Q: The target is a glutaredoxin domain-containing protein from Gammaproteobacteria: MPLKALALLLFSLVIADYFHLLEPRLTPNNKSVILYSTSWCRYCEQARDFFTRQNIHFIEKDIERDPIARQEYEQYHGQGVPLIVINDTLMQGFQARRFQQLYEK

The starting antibody Fv, numbered sequentially along each chain, is: VH: QVQLVQSGAEVKKPGASVKVSCRASGYTYTYGVTSWVRQAPGQGLEWMGWISLSLGFTDYSQKLQGRVTMTTDTSTNTVYMELRTLQSDDTAVYYCARSDSDDDDASSDEAMTVWGQGTTVTVSS VL: DVVMTQSPLSLPVTLGQPASISCRSSQSLVFFGISTFLNWFQQGPGQSPRRLIYKASNRSSGVPDRFSGSGSGTDFTLKISRVEAEDVGVYYCMQDLTYPDTFGGGTKVEIK

Folding the sequences together gives this model.
């Protein structure tokens, strides 16, 4: 690799890292995404931020304030917040890489 | 405005338990969480955990595993923190903290914005 | 657990002069370039803590604009543009990206 090409590559990586452009980018698909949440939950906030940044459509259901949402959550045997449902697959809590694996599978 | 009023100072012997109360006043029953933070004499702040007021969900510091229990009494807008098997290094001021809002738009950005006055727990033989 | 390291431990300041407090985290507190999960608290002598800054740079309600937060990734700074007598106390950074919440060791600000 010529020295100029290496220098441009290194500069591009520094710029990408500064703007977080090396983070995974998801392509929206037809899978249903439901977020069972509360307003105060920090991992719910992270999930919302991630879905919004990735342009992923989702339905949010607040289990503290909506009795129907709470009943659905309990039928899924939820254990804390968030509980994320991707089609028929459950995800307890939120981790961006785990979500990507389930969403793109 | 929400004010958090904690129970009074306690002196305990090693091996005993303490139960500190944190009552919201000037406001009725609320959604959200109450967090507990302690501060040993001359030391910094240490997070202990939180409890959801309406859901009863809890998350405790692993350092306190098996020794801490948090509960709520919604009829009195009160949260309790019980610490069992007390040791001398549990001597601290114990604080409760939560958001200053209970509307539908309350969020984590408002967390720990209202603090109780603190409860001094002294563990000595 | 995320370790939060503050410096200096003690910061003697002159009234009317700027002050700067540093906080470093053991891992990035920036989530996808969207949010930074770093808070600053102030504790006056004999007082309960008070939140000054959330999301690295946003002042909580009622906090004077002489307080400002900055930083990204793992390095954060709280600045007081002109120290006033009421600013004495201990300042703590705290991360709330992941449980457990963890505080820095504190920086004691005092008037010299």

A: All structures and binding effects here are computed predictions, untested by experiment.

Q: The first trial is VH Y31H + VL D96W. The tyrosine rests against target E64 and R65, and the aspartate's backbone hydrogen-bonds to target R42. Should this go into affinity maturation?

A: No; it is predicted to undermine binding severely. No reliable pose emerges, so neither substitution can be singled out.

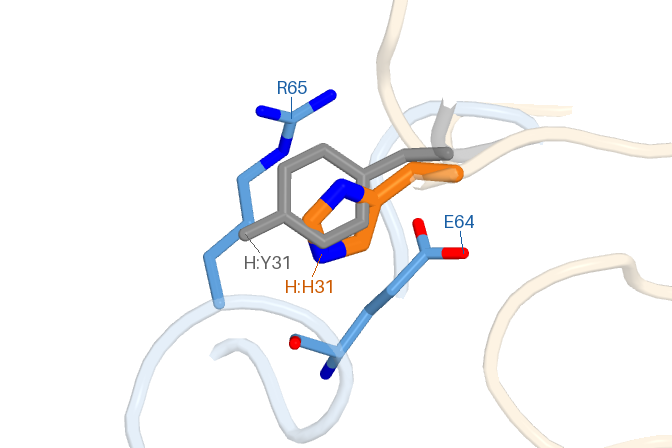
VH Y31H overlaid on the earlier pose near target E64 and R65, with the old side chain gray, the new one orange and target residues blue. Only one of the repeated predictions is pictured each time, with dashes for its possible hydrogen bonds; the description keeps to bonds found in a majority of the models.

Q: VH S54 hydrogen-bonds to target E64, VL F32 touches target E23, F50, R53 and A96, and VL S35 hydrogen-bonds to target D49. Any benefit from VH S54N + VL F32L + VL S35D?

A: No predicted benefit or harm, so the start remains the reference. The asparagine bonds to target E64's backbone, the leucine keeps only target F50, and the aspartate sits near acidic target E45 and D49. A new contact between VH L55 and target R70 may help offset those apparent costs.

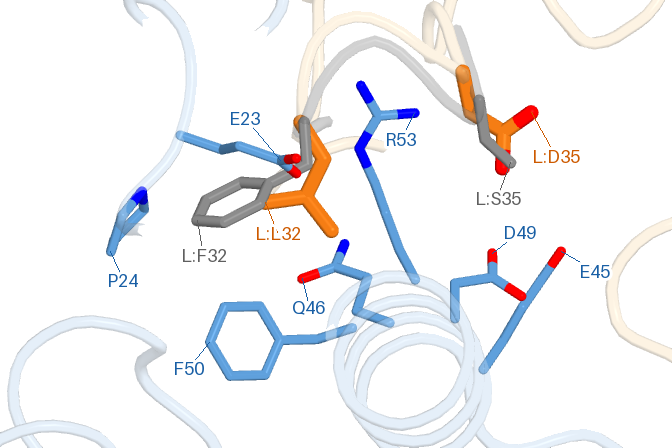
VL F32L + VL S35D near target E23, E45, D49, F50 and R53.

Q: VH Y31 contacts target E64 and R65, while VH L55 lies against target I63 and E64. Can I order VH Y31D + VH L55H without losing binding?

A: No, predicted binding drops sharply, and the pose is uncertain. Aspartate may repel target E64, and histidine may suit nonpolar target I63 poorly.

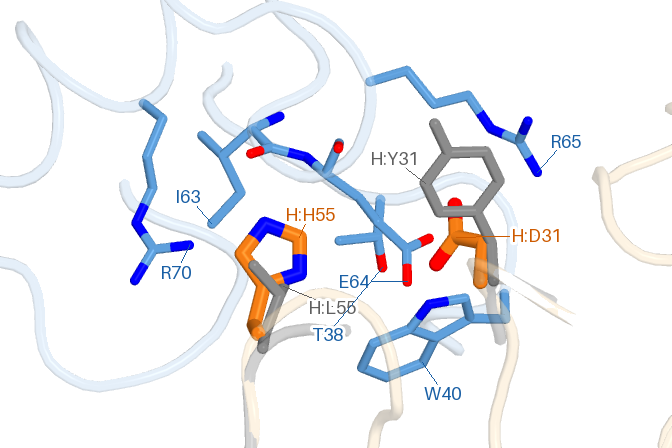
VH Y31D + VH L55H overlaid on the earlier pose near target I63, E64 and R65.

Q: Imagine VH F57D + VH D103Q + VL Y99H. The phenylalanine covers target I63, Y73 and G80, VH D103's backbone bonds to target R65, and the tyrosine packs and hydrogen-bonds with target R42 and Y43. How would affinity compare?

A: Far lower than the reference, by prediction, with no dependable pose. Losing aromatic packing on both chains is a plausible cause.

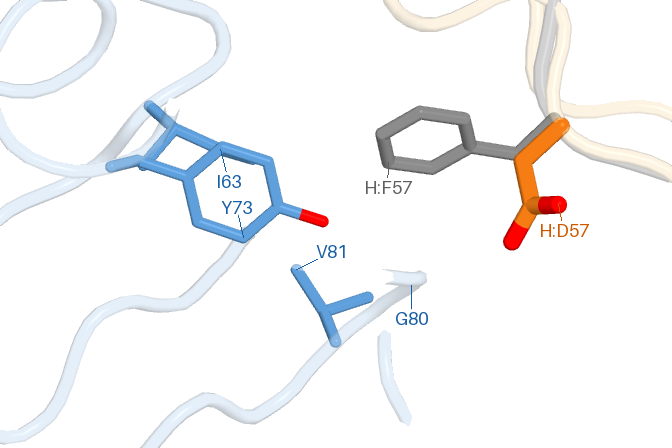
VH F57D overlaid on the earlier pose near target I63, Y73, G80 and V81.

Q: Should VH Y31S + VH G32L + VL T98S go forward? The tyrosine meets target E64 and R65, the glycine's backbone bonds to that glutamate, and the threonine grazes target R42 and Y43.

A: No; modelled binding is much weaker, without a convincing pose. Serine may give up packing, or leucine may crowd the loop.

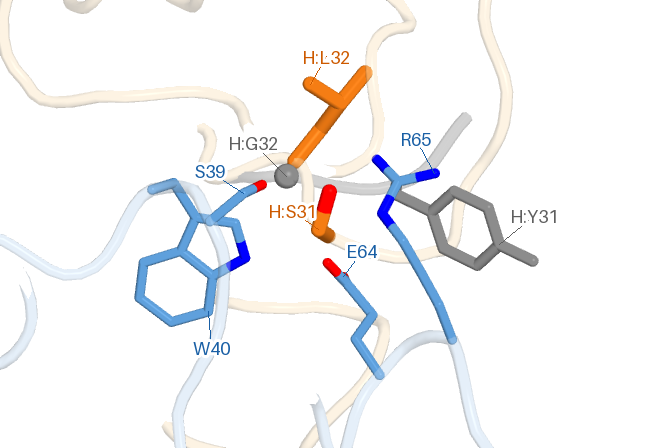
VH Y31S + VH G32L overlaid on the earlier pose near target W40, E64 and R65.

Q: VH F57 covers target I63, Y73 and G80, and VL K55 forms a salt bridge with target E45. Any benefit from VH F57T + VL K55T?

A: None. It's a major predicted liability, with no trustworthy pose. Threonine probably replaces neither the ring's broad surface nor the lysine's charge.

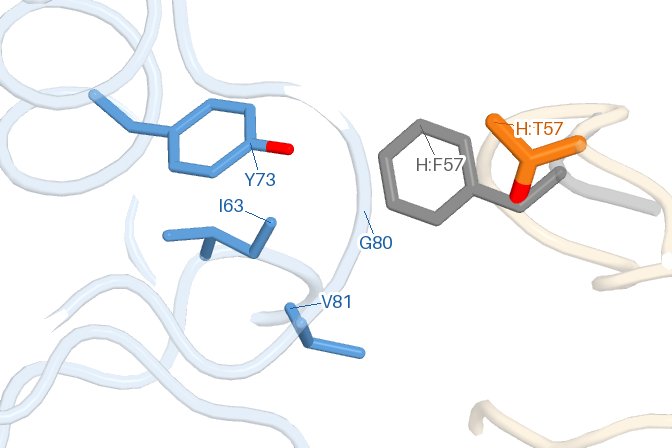
VH F57T overlaid on the earlier pose near target I63, Y73 and G80.

Q: VH G32 and VH S54 hydrogen-bond to target E64, and VL L97's backbone to target Q46. Can I safely order VH G32I + VH S54Y + VL L97Y?

A: No, binding is expected to drop. The pose is unresolved, though two bulkier residues may crowd target E64.

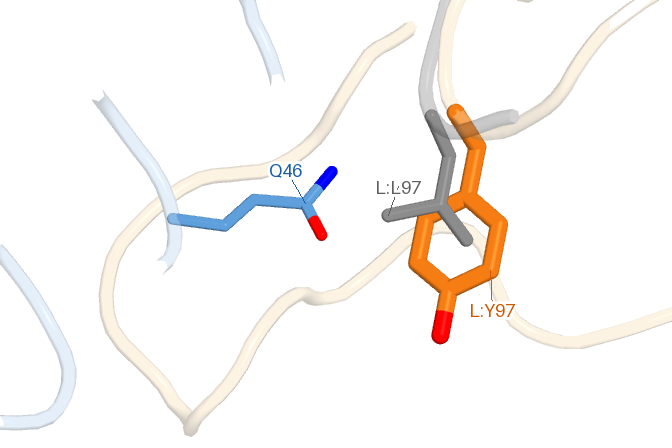
VL L97Y overlaid on the earlier pose near target Q46.

Q: In CDR-H3, VH D104 grazes target S39 and R65, VH A106's backbone bonds to target S39, and VH S108 hydrogen-bonds to target E45. How would VH D104G + VH A106L + VH S108T compare?

A: Predicted affinity is higher, making this the reference. Threonine keeps the hydrogen bond and adds packing against target W40, R42 and E45, while the glycine and leucine only brush the target. VL S35 loses its bond to target D49. Threonine's extra methyl may explain the gain, but it isn't tested alone.

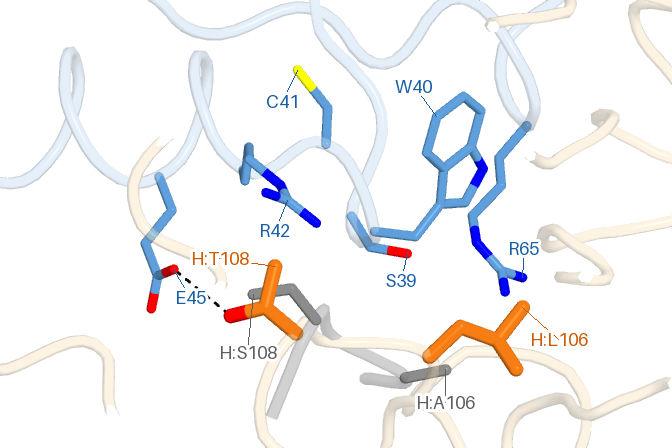
VH A106L + VH S108T near target S39, W40, R42 and E45.

Q: Should VH S107A + VH T108Y + VH D109E enter maturation? The serine skims target S39 and W40, the threonine holds those new contacts, and the aspartate lies near target E45.

A: No; it seems to undermine binding in the model. Alanine contacts target S39. Tyrosine makes a backbone bond there and touches target E45, but lacks threonine's side-chain hydrogen bond and packing with target W40 and R42, which may explain the decline. Glutamate leaves the like-charge pairing unrelieved.

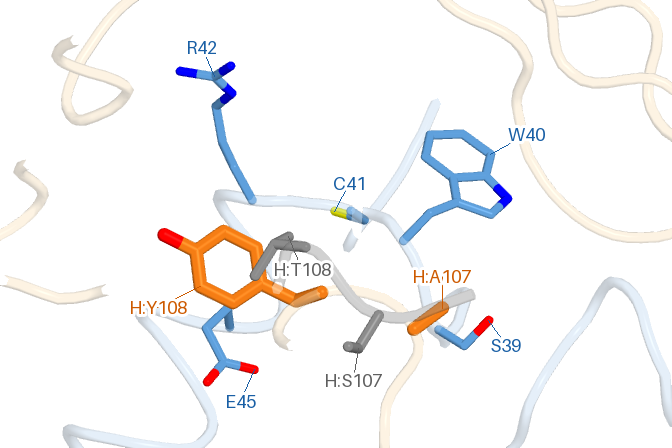
VH S107A + VH T108Y near target S39, W40, R42 and E45.

Q: VH G104 lightly touches target S39 and R65, as VL T98 does target R42 and Y43. Any benefit from VH G104D + VL T98G?

A: Neither benefit nor harm is predicted, so the reference stays. The pose shifts: aspartate forms a salt bridge with target R97 and bonds to target Q101 and K105, while VL G98 makes no lasting contact. Lost packing against target I63 and E23 may cancel the gains.

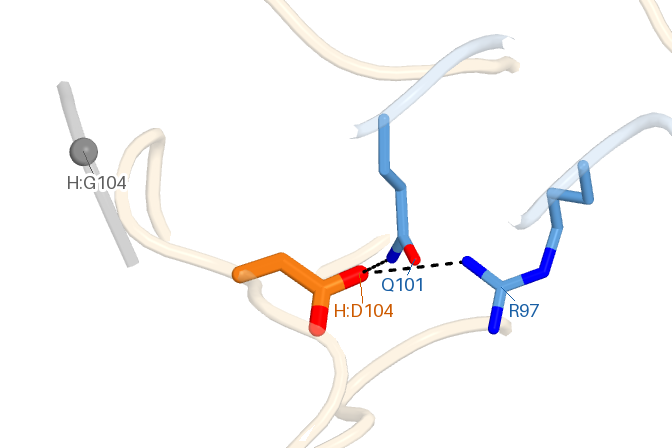
VH G104D near target R97 and Q101, with the old binder overlaid on the new pose.

Q: VH L55 now contacts target I63, E64 and R70, VH D103 grazes target R65, and VH S107 skims target S39 and W40. Can I order VH L55A + VH D103F + VH S107V without worry?

A: No, computed binding falls steeply, leaving no credible pose. Alanine may be too short to replace leucine, or the larger CDR-H3 residues may fit badly.

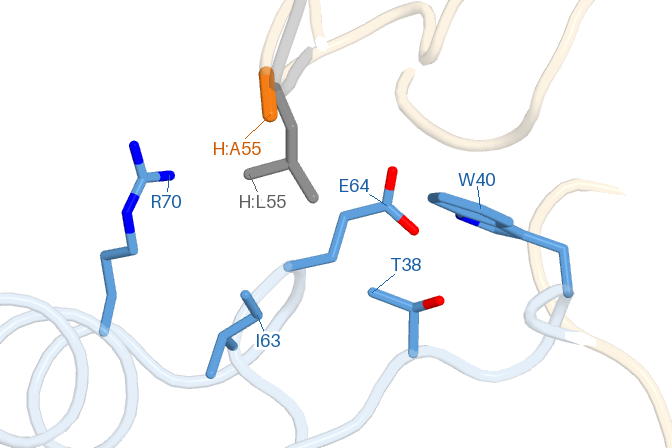
VH L55A overlaid on the earlier pose near target I63, E64 and R70.

Q: Imagine VH G32I + VH F57I. The glycine's backbone bonds to target E64, and the ring spans target I63, Y73, G80 and V81. How would affinity compare?

A: Predicted affinity is far lower, and the binder cannot be placed reliably. Branched isoleucine may be too bulky for the first site and not broad enough for the second.

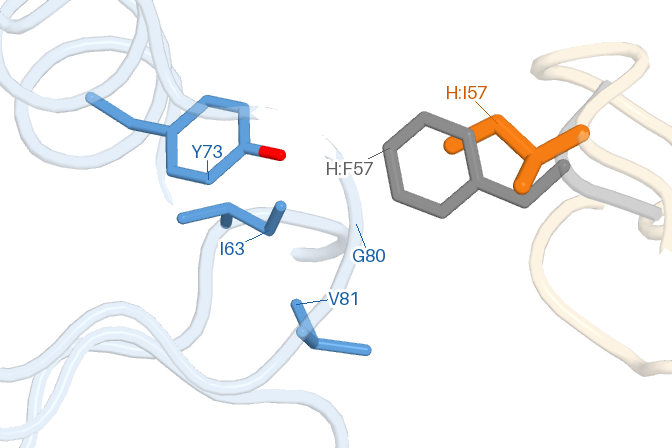
VH F57I overlaid on the earlier pose near target I63, Y73, G80 and V81.

Q: Should VH Y31R + VH T34A + VL V30T go forward? The tyrosine leans on target E64 and R65; the other two make no consistent contact.

A: Yes; it is predicted to boost binding and becomes the reference. Arginine keeps that packing, adding a salt bridge to target E64 and a hydrogen bond to target S39. These plausibly outweigh repulsion from target R65, though the other substitutions may contribute indirectly. VH L106 also gains a backbone bond to target S39, and VL S35 regains target D49.

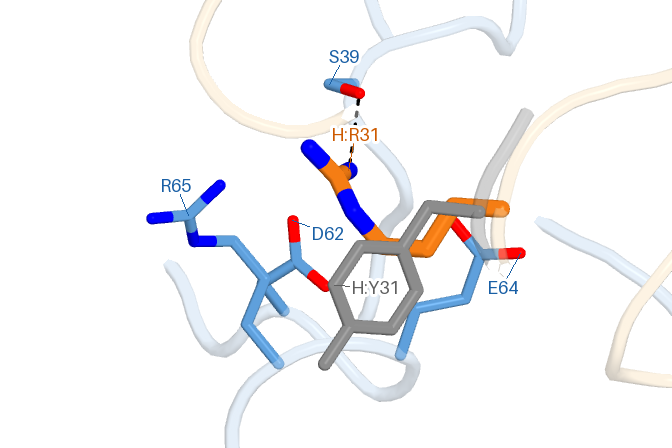
VH Y31R near target S39, D62, E64 and R65.

Q: VH S54 hydrogen-bonds to target E64, VH G104 brushes target R65, and VL F32 now meets target E23, P24 and A96. Any benefit from VH S54H + VH G104I + VL F32Y?

A: None. It's a large predicted liability. All three residues grow, but without a dependable pose, contacts cannot explain the loss.

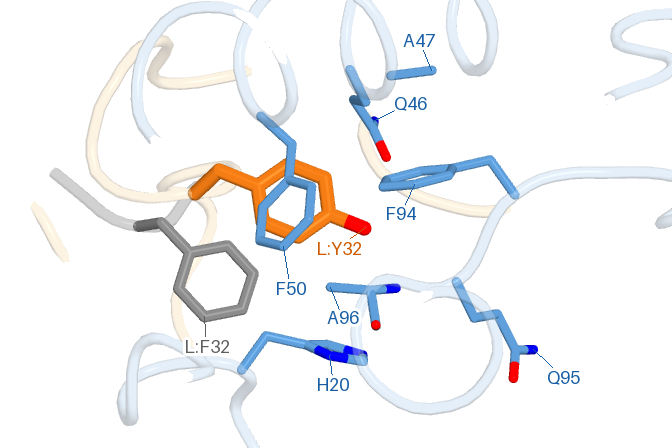
VL F32Y overlaid on the earlier pose near target H20, F50, F94 and A96.

Q: VH V33 rests against target W40, and VL D96's backbone bonds to target R42. Can I order VH V33P + VL D96S without losing binding?

A: Yes, binding is expected to improve, and this becomes the reference. Both contacts persist. VL F32 gains packing with target F50 and VL Y99 a hydrogen bond to target R42, while VL S35 loses target D49. Proline may stiffen CDR-H1, and serine may let CDR-L3 settle, but their effects aren't separated.

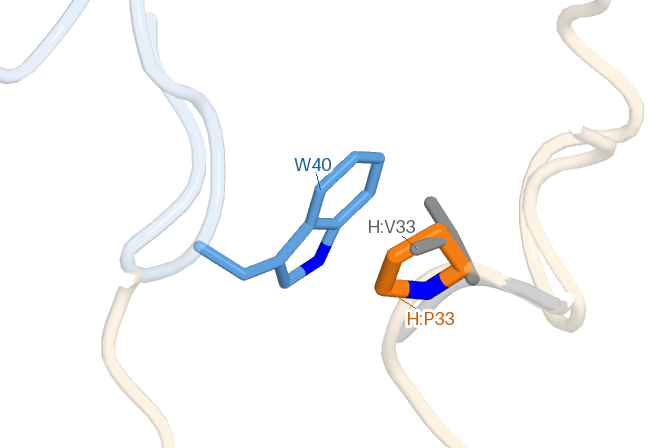
VH V33P beside target W40.

Q: VH S54 touches and hydrogen-bonds to target E64, VH F57 spans target I63, Y73, G80 and V81, and VL S96's backbone bonds to target R42. How would VH S54Y + VH F57I + VL S96Q compare?

A: Modelled affinity is far below the reference. Glutamine keeps the backbone bond, but tyrosine loses the hydrogen bond and isoleucine reaches only target G80. CDR-H3 also sheds contacts with target S39, W40 and R42. Together these losses probably explain the drop.

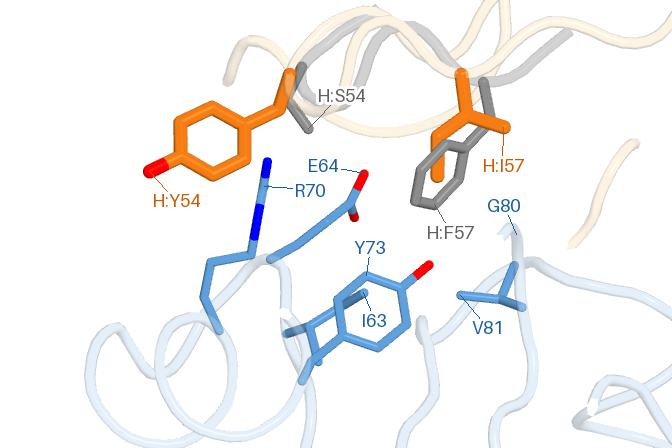
VH S54Y + VH F57I near target I63, E64, Y73 and G80.

Q: Which design is best overall?

A: The one carrying VH Y31R + V33P + T34A + D104G + A106L + S108T and VL V30T + D96S. It has a confidently modelled interface and is predicted to bind far better than the start.

Its sequence is: VH: QVQLVQSGAEVKKPGASVKVSCRASGYTYTRGPASWVRQAPGQGLEWMGWISLSLGFTDYSQKLQGRVTMTTDTSTNTVYMELRTLQSDDTAVYYCARSDSDDGDLSTDEAMTVWGQGTTVTVSS VL: DVVMTQSPLSLPVTLGQPASISCRSSQSLTFFGISTFLNWFQQGPGQSPRRLIYKASNRSSGVPDRFSGSGSGTDFTLKISRVEAEDVGVYYCMQSLTYPDTFGGGTKVEIK

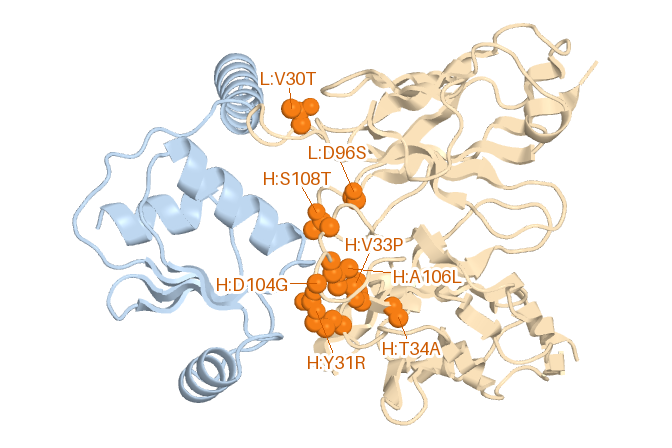
The final complex, with the target pale blue, the binder pale orange and side chains that differ from the start as orange spheres.

Q: What does this target want from a binder?

A: Around target E64, the predictions favor arginine at VH 31, small hydrogen-bonding residues at VH G32 and VH S54, and leucine at VH 55. The patch formed by target I63, Y73, G80 and V81 appears to need the aromatic ring of VH F57. Target W40 packs against VH P33, W50, S52, L106 and T108, with that compact threonine also bonding to target E45.

On the light chain, they favor aromatics at VL F31 and VL F32 against target F50, and VL Y99 against target R42 and Y43. Salt bridges join VL K55 to target E45 and VL D101 to target R42.

They disfavor replacing VH F57 or VH L55, enlarging VH G32, or putting a ring at VH 54 or VH 108. Every such variant fares worse in prediction, though each also carries other substitutions.